The target is an HMA domain-containing protein from Gemmatimonadota.

Target sequence: MAEPKECGCHVRPLEPKAVPPDRATVTACLAVWGMGCPNCATRVRNALVGLQGVAATYVSLAPPIASVRYDPASVTESDLIAAVAGAAAGTSHEYWARILL

Starting nanobody, numbered sequentially along the chain: EVQLVESGGGLVQPGGSLRLSCAASGRTSSIRLVGWFRQAPGKGRELVASIDTASGDTYYPDSVEGRFTISRDNAKRMVYLQMNSLRAEDTAVYYCAALEILESGRPRIYWGQGTQVTVSS

Modelled complex:
Amino acid sequence: MAEPKECGCHVRPLEPKAVPPDRATVTACLAVWGMGCPNCATRVRNALVGLQGVAATYVSLAPPIASVRYDPASVTESDLIAAVAGAAAGTSHEYWARILL
Amino acid sequence: EVQLVESGGGLVQPGGSLRLSCAASGRTSSIRLVGWFRQAPGKGRELVASIDTASGDTYYPDSVEGRFTISRDNAKRMVYLQMNSLRAEDTAVYYCAALEILESGRPRIYWGQGTQVTVSS
């Protein structure tokens, strides 16, 4: 469910990096707070997909969750949480996440 | 396909208690997590409790920790939210939600229709 409120400048989705399928063996699900519009969801997605070792990321605004498939040798759960928080850099927003699964 | 039906909402005074119920039907075998979300007027939905269907591990944000308890009855396919020490800021529509992770890694979420909780003197 997208909020109609304008969240600032347009954010373009980034392309995922190539990760061998036999390395990206873990899927995490995160609760995400602070997203108010589609641009927020794209910022969070971009921050997660930008991590080395993340093969796929899906971010939903309603409900506010992210799903991340990744190589656990390259990316830790702490890296995922930090990436969500860092997605707000340069904006007036504040995001945070917690691992659910 | 999964269907969720909430019940148990209502009016309560500050400091009071309510117990919400969520009845699940359909193909529930692939559900990884069940949770409760709430939406106050003019705000987005926020998670207030979840339970992992395999491990039974629960999660609560700080705003409700110690006051809300999620539980389930697998035989009845029911999930409950016990809400104690209710405050005016807990006023919201409460939604039961079930989360499936598809083979692609994409989340699929199922929502109930919601039940209103109003905390007012």

All structures and outcomes here are computed predictions, with nothing measured in a lab.

## Mutant 1: R106P

For binding to the target, R106P is predicted to be harmful. Proline removes a positive charge from CDR3 and restricts its backbone. Neither the starting design nor the mutant has a reliable pose on the target, so no contact explains the result. The starting design stays.

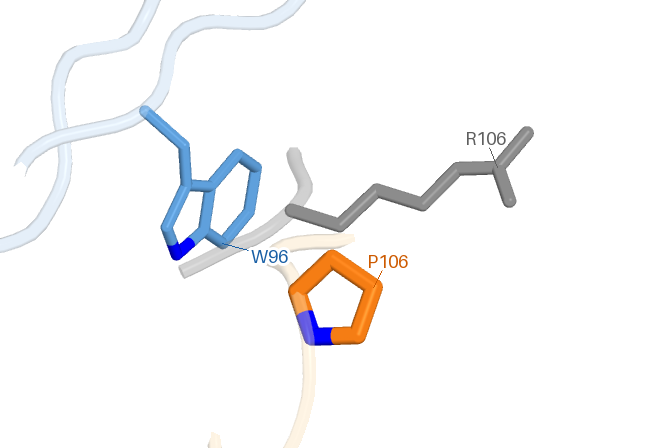
R106P near target W96, with the old binder laid onto the new pose; in close-ups the old side chain is gray, the new one orange and target residues blue. These views use one predicted model apiece and draw its polar contacts as dashes; the text goes by what most predictions agree on, which may be fewer bonds.

## Mutant 2: R32T/I101S

In this binder, R32T/I101S is expected to reduce binding. Small hydroxyl-bearing side chains replace an arginine in CDR1 and a hydrophobic residue in CDR3. The pose remains uncertain, neither substitution can be singled out, and both are dropped.

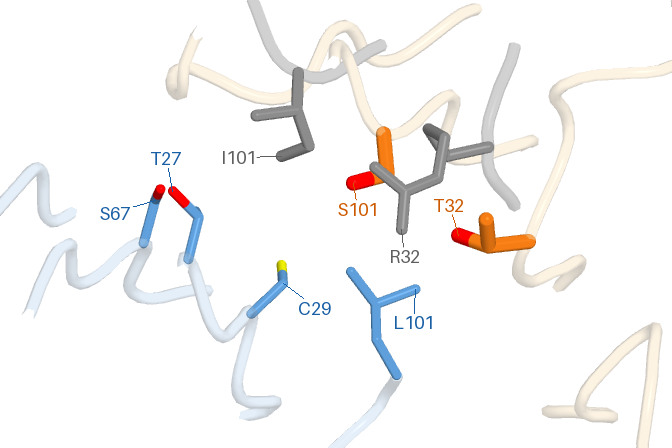
R32T/I101S, with target T27, C29, S67 and L101.

## Mutant 3: Y59F/P107E

Under Y59F/P107E, the modelled interface becomes weaker. CDR2 loses a hydroxyl, while CDR3 trades a rigid proline for an acid. Without a dependable pose the cause is unknown, and the pair is set aside.

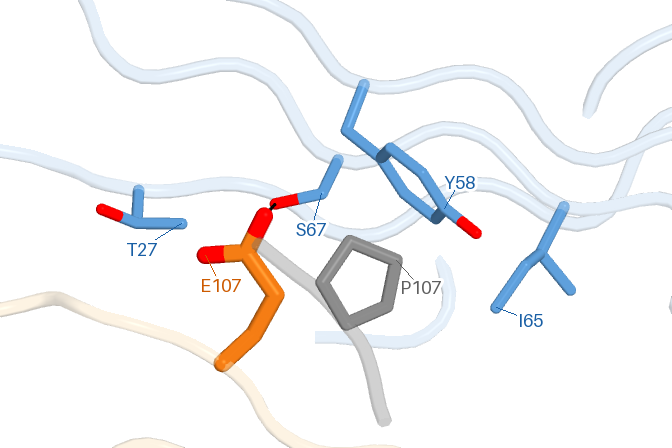
P107E, with target T27, Y58, I65 and S67.

## Mutant 4: I101T

The effect of I101T on binding, judged against the best design so far, is a predicted reduction. Threonine keeps isoleucine's branched shape but is smaller and more polar. This CDR3 position may prefer hydrophobic bulk, although there is no trustworthy pose to confirm it. I101 stays.

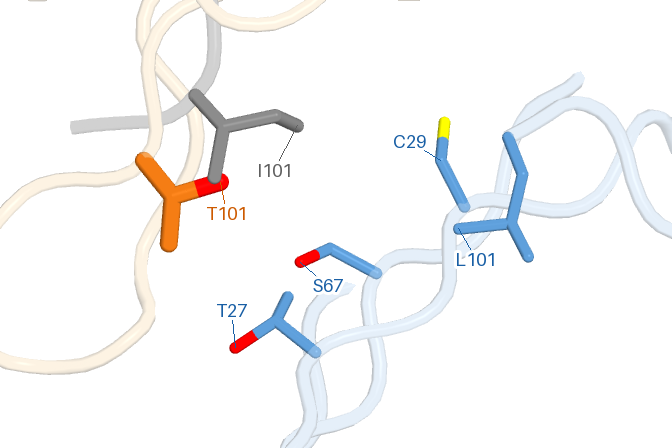
I101T, with target T27, C29, S67 and L101.

## Mutant 5: Y59E/G105H

The Y59E/G105H mutant is dropped, as it is predicted to bind worse. An acid replaces an aromatic ring in CDR2, and histidine replaces a flexible glycine in CDR3. The binder's placement is still too uncertain to say which matters.

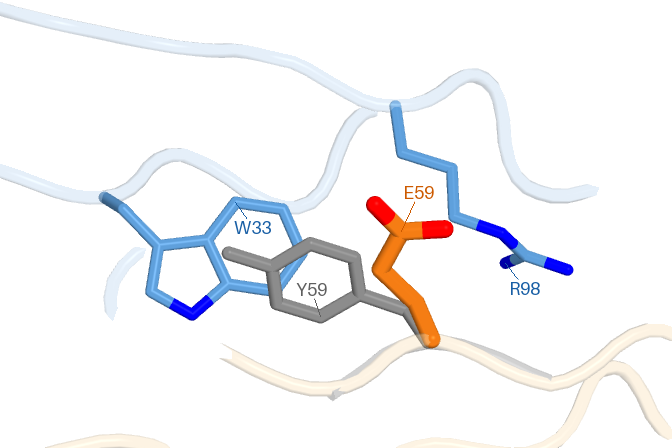
Y59E, with target W33 and R98 and the old binder laid onto the new pose.

## Mutant 6: L99Y/S104T

For binding, L99Y/S104T is computed to be detrimental. Both substitutions enlarge CDR3 side chains, but no clear docking emerges to explain the loss. Neither is kept.

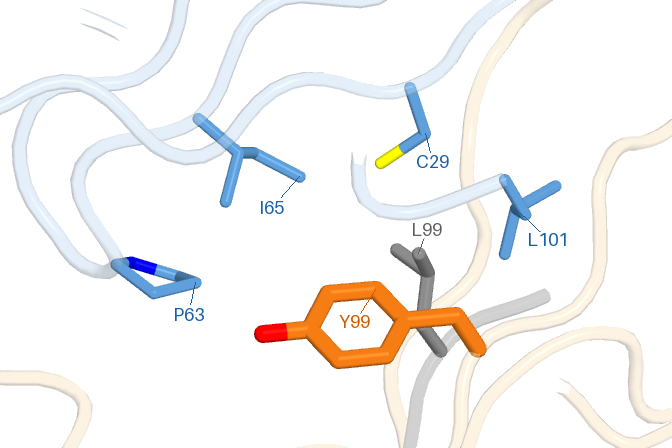
L99Y, with target C29, P63, I65 and L101.

## Mutant 7: I101E/P107M

In this binder, I101E/P107M lowers predicted binding and is discarded. Every polar replacement of the binder's I101 has now fared worse, though only threonine was tried alone and none gives interpretable contacts.

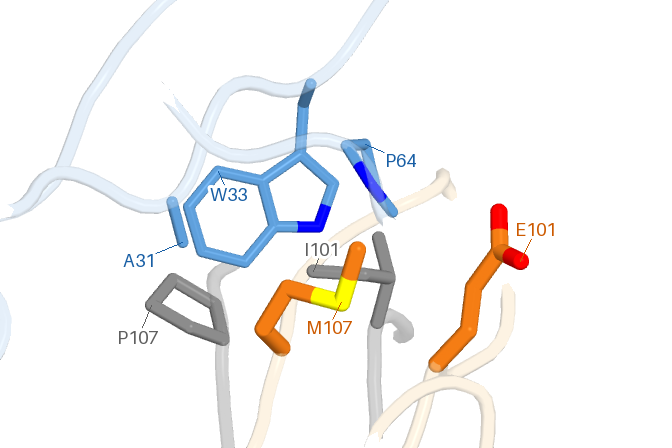
I101E/P107M, with target A31, W33 and P64 and the old binder laid onto the new pose.

## Mutant 8: D57R

Under D57R, the interface is predicted to become much stronger. The binder now settles into a credible pose, in which R57 of CDR2 forms a salt bridge with target E77 and lies against target I99. Arginine suits this spot because its tip complements the acid while its long stem can cover a hydrophobic neighbour. The original aspartate may have been repelled by E77. This mutant becomes the best design so far.

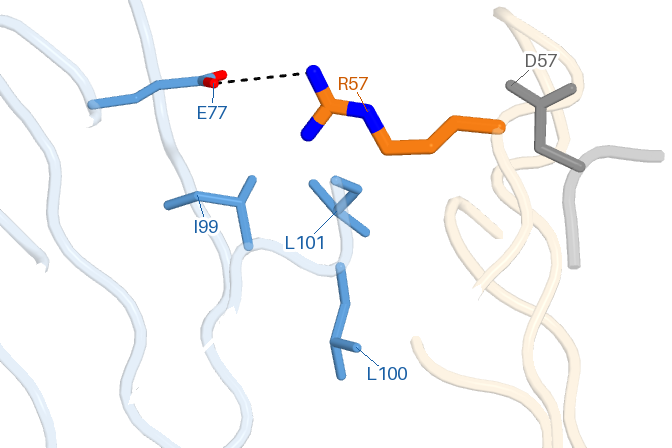
D57R, with target E77, I99, L100 and L101.

## Mutant 9: R106P

The effect of R106P, now judged against the D57R design, is a large reduction in predicted binding. Proline rests on target Y58 just as arginine did, but two nearby backbone hydrogen bonds disappear: binder S104 to target Y58, and binder G105 to target S67. Proline probably reshapes the loop, showing how a substitution can keep its own contact yet cost its neighbours theirs. R106 stays.

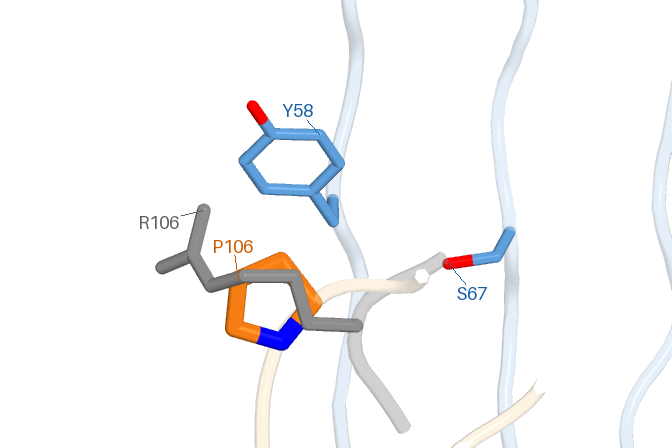
R106P, with target Y58 and S67.

## Mutant 10: S104R

The S104R mutant is rejected, with far worse predicted binding. The backbone of binder S104 was hydrogen-bonded to target Y58, and with arginine there the whole pose becomes unreliable. Arginine has the same backbone groups, so its bulk or charge is the likelier problem.

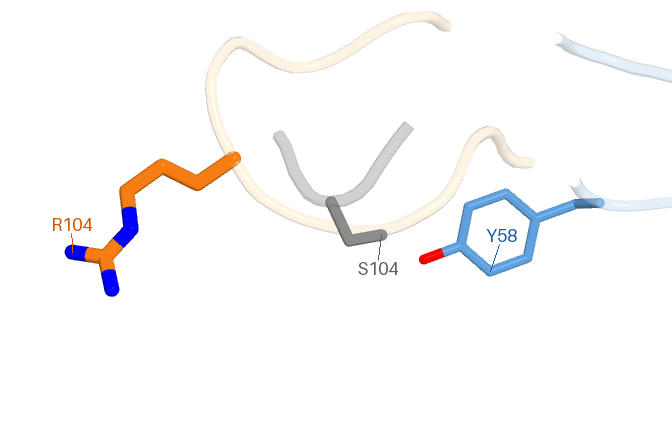
S104R, with target Y58 and the mutant laid onto the earlier design's pose.

## Mutant 11: S50I/R106P

For binding to the target, S50I/R106P is predicted to be very harmful. S50 in CDR2 only grazed target L100, and R106 lay against target Y58; now there is no convincing pose. R106P alone was damaging but preserved a pose, so isoleucine may add crowding near L100. Both are dropped.

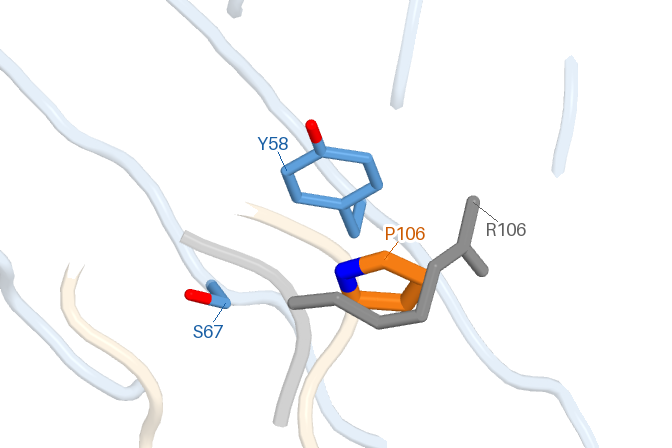
R106P, with target Y58 and S67.

## Mutant 12: Y59M/L99F

In this binder, Y59M/L99F boosts predicted binding. In CDR3, L99 only brushed target C29, I65 and L101, whereas the larger F99 sits firmly against C29 and I65, a good hydrophobic match. In CDR2, Y59 covered target W33, R98 and L100, while the slimmer M59 keeps only R98.

The surroundings shift too. Binder Y60 gains a backbone hydrogen bond to target R98, and binder P61 meets target W33. Lost are the contact of binder D52 with target L101, the hydrogen bond from binder S104, and the R57 salt bridge, which this design apparently can do without. Neither substitution is isolated, and both join D57R in the best design so far.

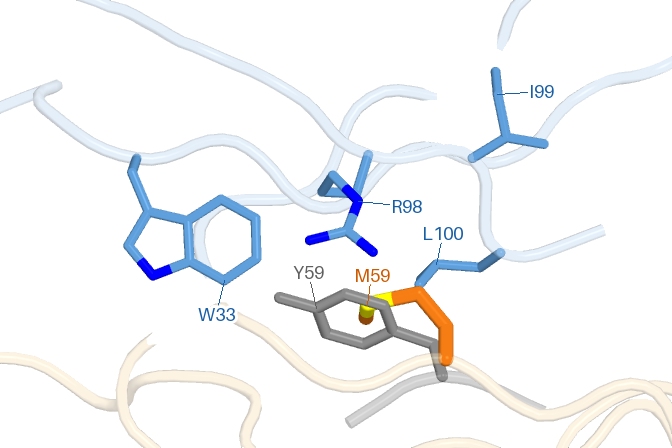
Y59M, with target W33, R98, I99 and L100.

## Mutant 13: R57T/R106G

Under R57T/R106G, the interface is expected to become much weaker. R57 had only glancing contact with target E77, I99, L100 and L101, and R106 rested on target Y58, yet replacing both leaves no reliable pose. Glycine may loosen CDR3, or R57 may matter more than its contacts suggest. Both arginines stay.

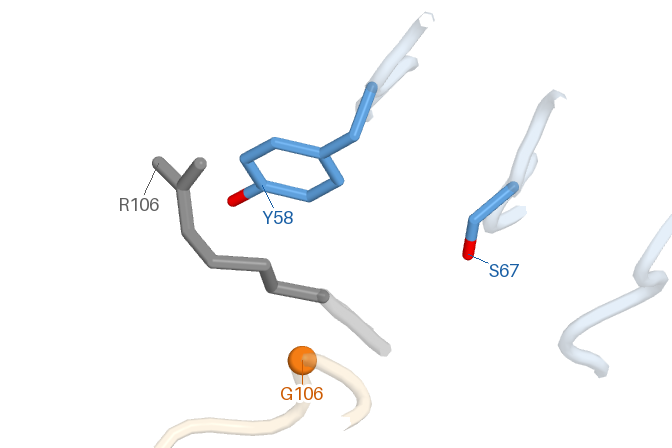
R106G, with target Y58 and S67 and the mutant laid onto the earlier design's pose.

## Mutant 14: L33M/F99K

The effect of L33M/F99K on binding, compared with the best design so far, is a steep predicted reduction. L33 in CDR1 nestled against target L100 and L101, and binder F99 against target C29 and I65; the mutant no longer docks convincingly. A charged lysine on that hydrophobic patch is the natural suspect, though methionine may contribute. Neither is kept.

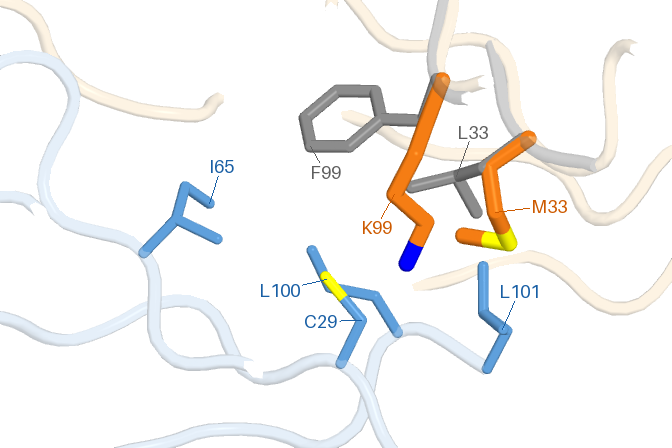
L33M/F99K, with target C29, I65, L100 and L101 and the mutant laid onto the earlier design's pose.

## Mutant 15: I101F/R106P

The I101F/R106P mutant is a keeper, predicted to bind better. Binder I101 reached only target T27, but F101 spreads across target T27, C29, S67 and L101, as a broad ring can on neighbouring strands. P106 maintains the contact with target Y58, and the backbone hydrogen bond of binder G105 moves from target S67 to Y58. Target C29 loses binder F99 but gains binder L33.

Since R106P hurt in earlier designs, it is tempting to credit phenylalanine. However, neither substitution is tested alone in this background, and proline may suit the adjusted loop. Both are carried forward.

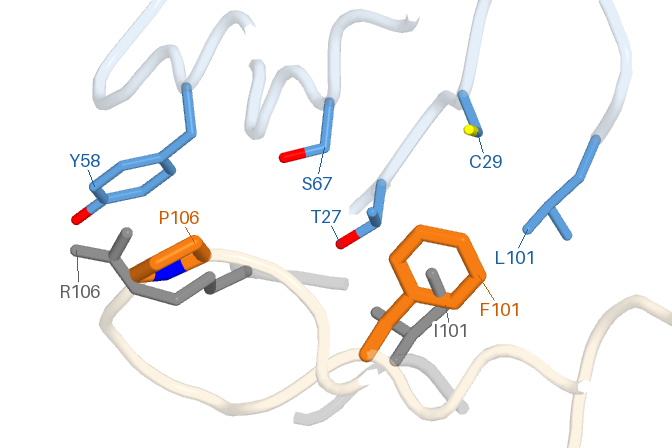
I101F/R106P, with target T27, C29, Y58, S67 and L101.

## Mutant 16: M59I/P106D

For binding, M59I/P106D is predicted to be strongly detrimental. I59 touches target R98 and L100, as M59 does in the best design so far, but D106 hardly reaches target Y58. The G105 hydrogen bond returns to target S67, and binder P107 moves onto Y58. Meanwhile, binder F101 loses target S67 and binder L33 loses target C29. A short, charged aspartate plausibly covers the tyrosine poorly and lets CDR3 shift, although M59I cannot be cleared. The pair is dropped.

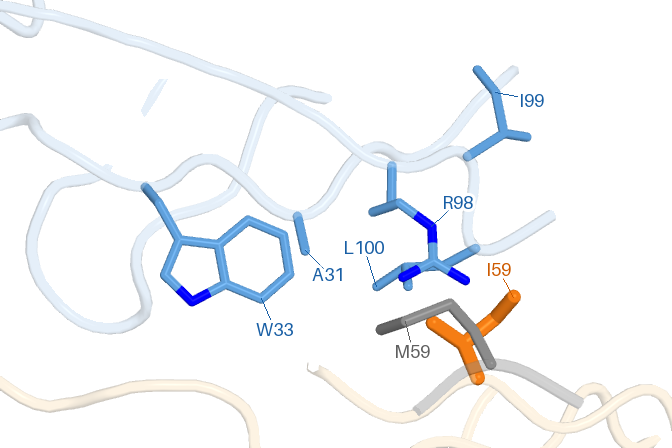
M59I, with target A31, W33, R98, I99 and L100.

## What the target wants

The best design overall is mutant 15, which carries D57R/Y59M/L99F/I101F/R106P. It has a confidently modelled interface and far better predicted binding than the start.

Final sequence: EVQLVESGGGLVQPGGSLRLSCAASGRTSSIRLVGWFRQAPGKGRELVASIDTASGRTMYPDSVEGRFTISRDNAKRMVYLQMNSLRAEDTAVYYCAAFEFLESGPPRIYWGQGTQVTVSS

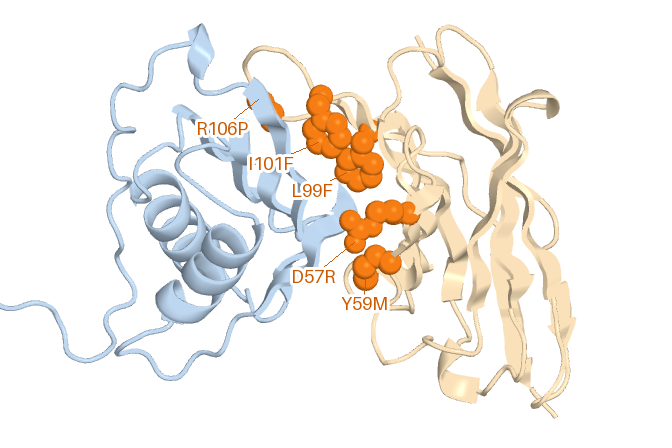
The whole final complex, with the target pale blue, the binder pale orange and side chains that differ from the start as orange spheres.

The predictions favor hydrophobic coverage of the target's strands. Binder L33 and F101 share target C29 and L101, with binder R32 and D52 also bordering L101. Binder L33, L47 and M59 surround target L100, and framework F37 and W111 join CDR3's I109 around the target's loop residue P63. Backbone hydrogen bonds from binder Y60 to target R98 and binder G105 to target Y58 complement this packing, while binder P106 and P107 rest on target Y58 and S67, respectively.

On the binder, the favored side chains are phenylalanine at 99 and 101, flexible methionine at 59, and arginine at 57, the only substitution that helps on its own, even though its salt bridge does not persist. Position 106 appears to need a side chain that covers target Y58, with proline succeeding only in the final combination. The predictions argue against arginine at 104 and, more tentatively, against polar residues at 99 or 101, added bulk at 50, and glycine or aspartate at 106.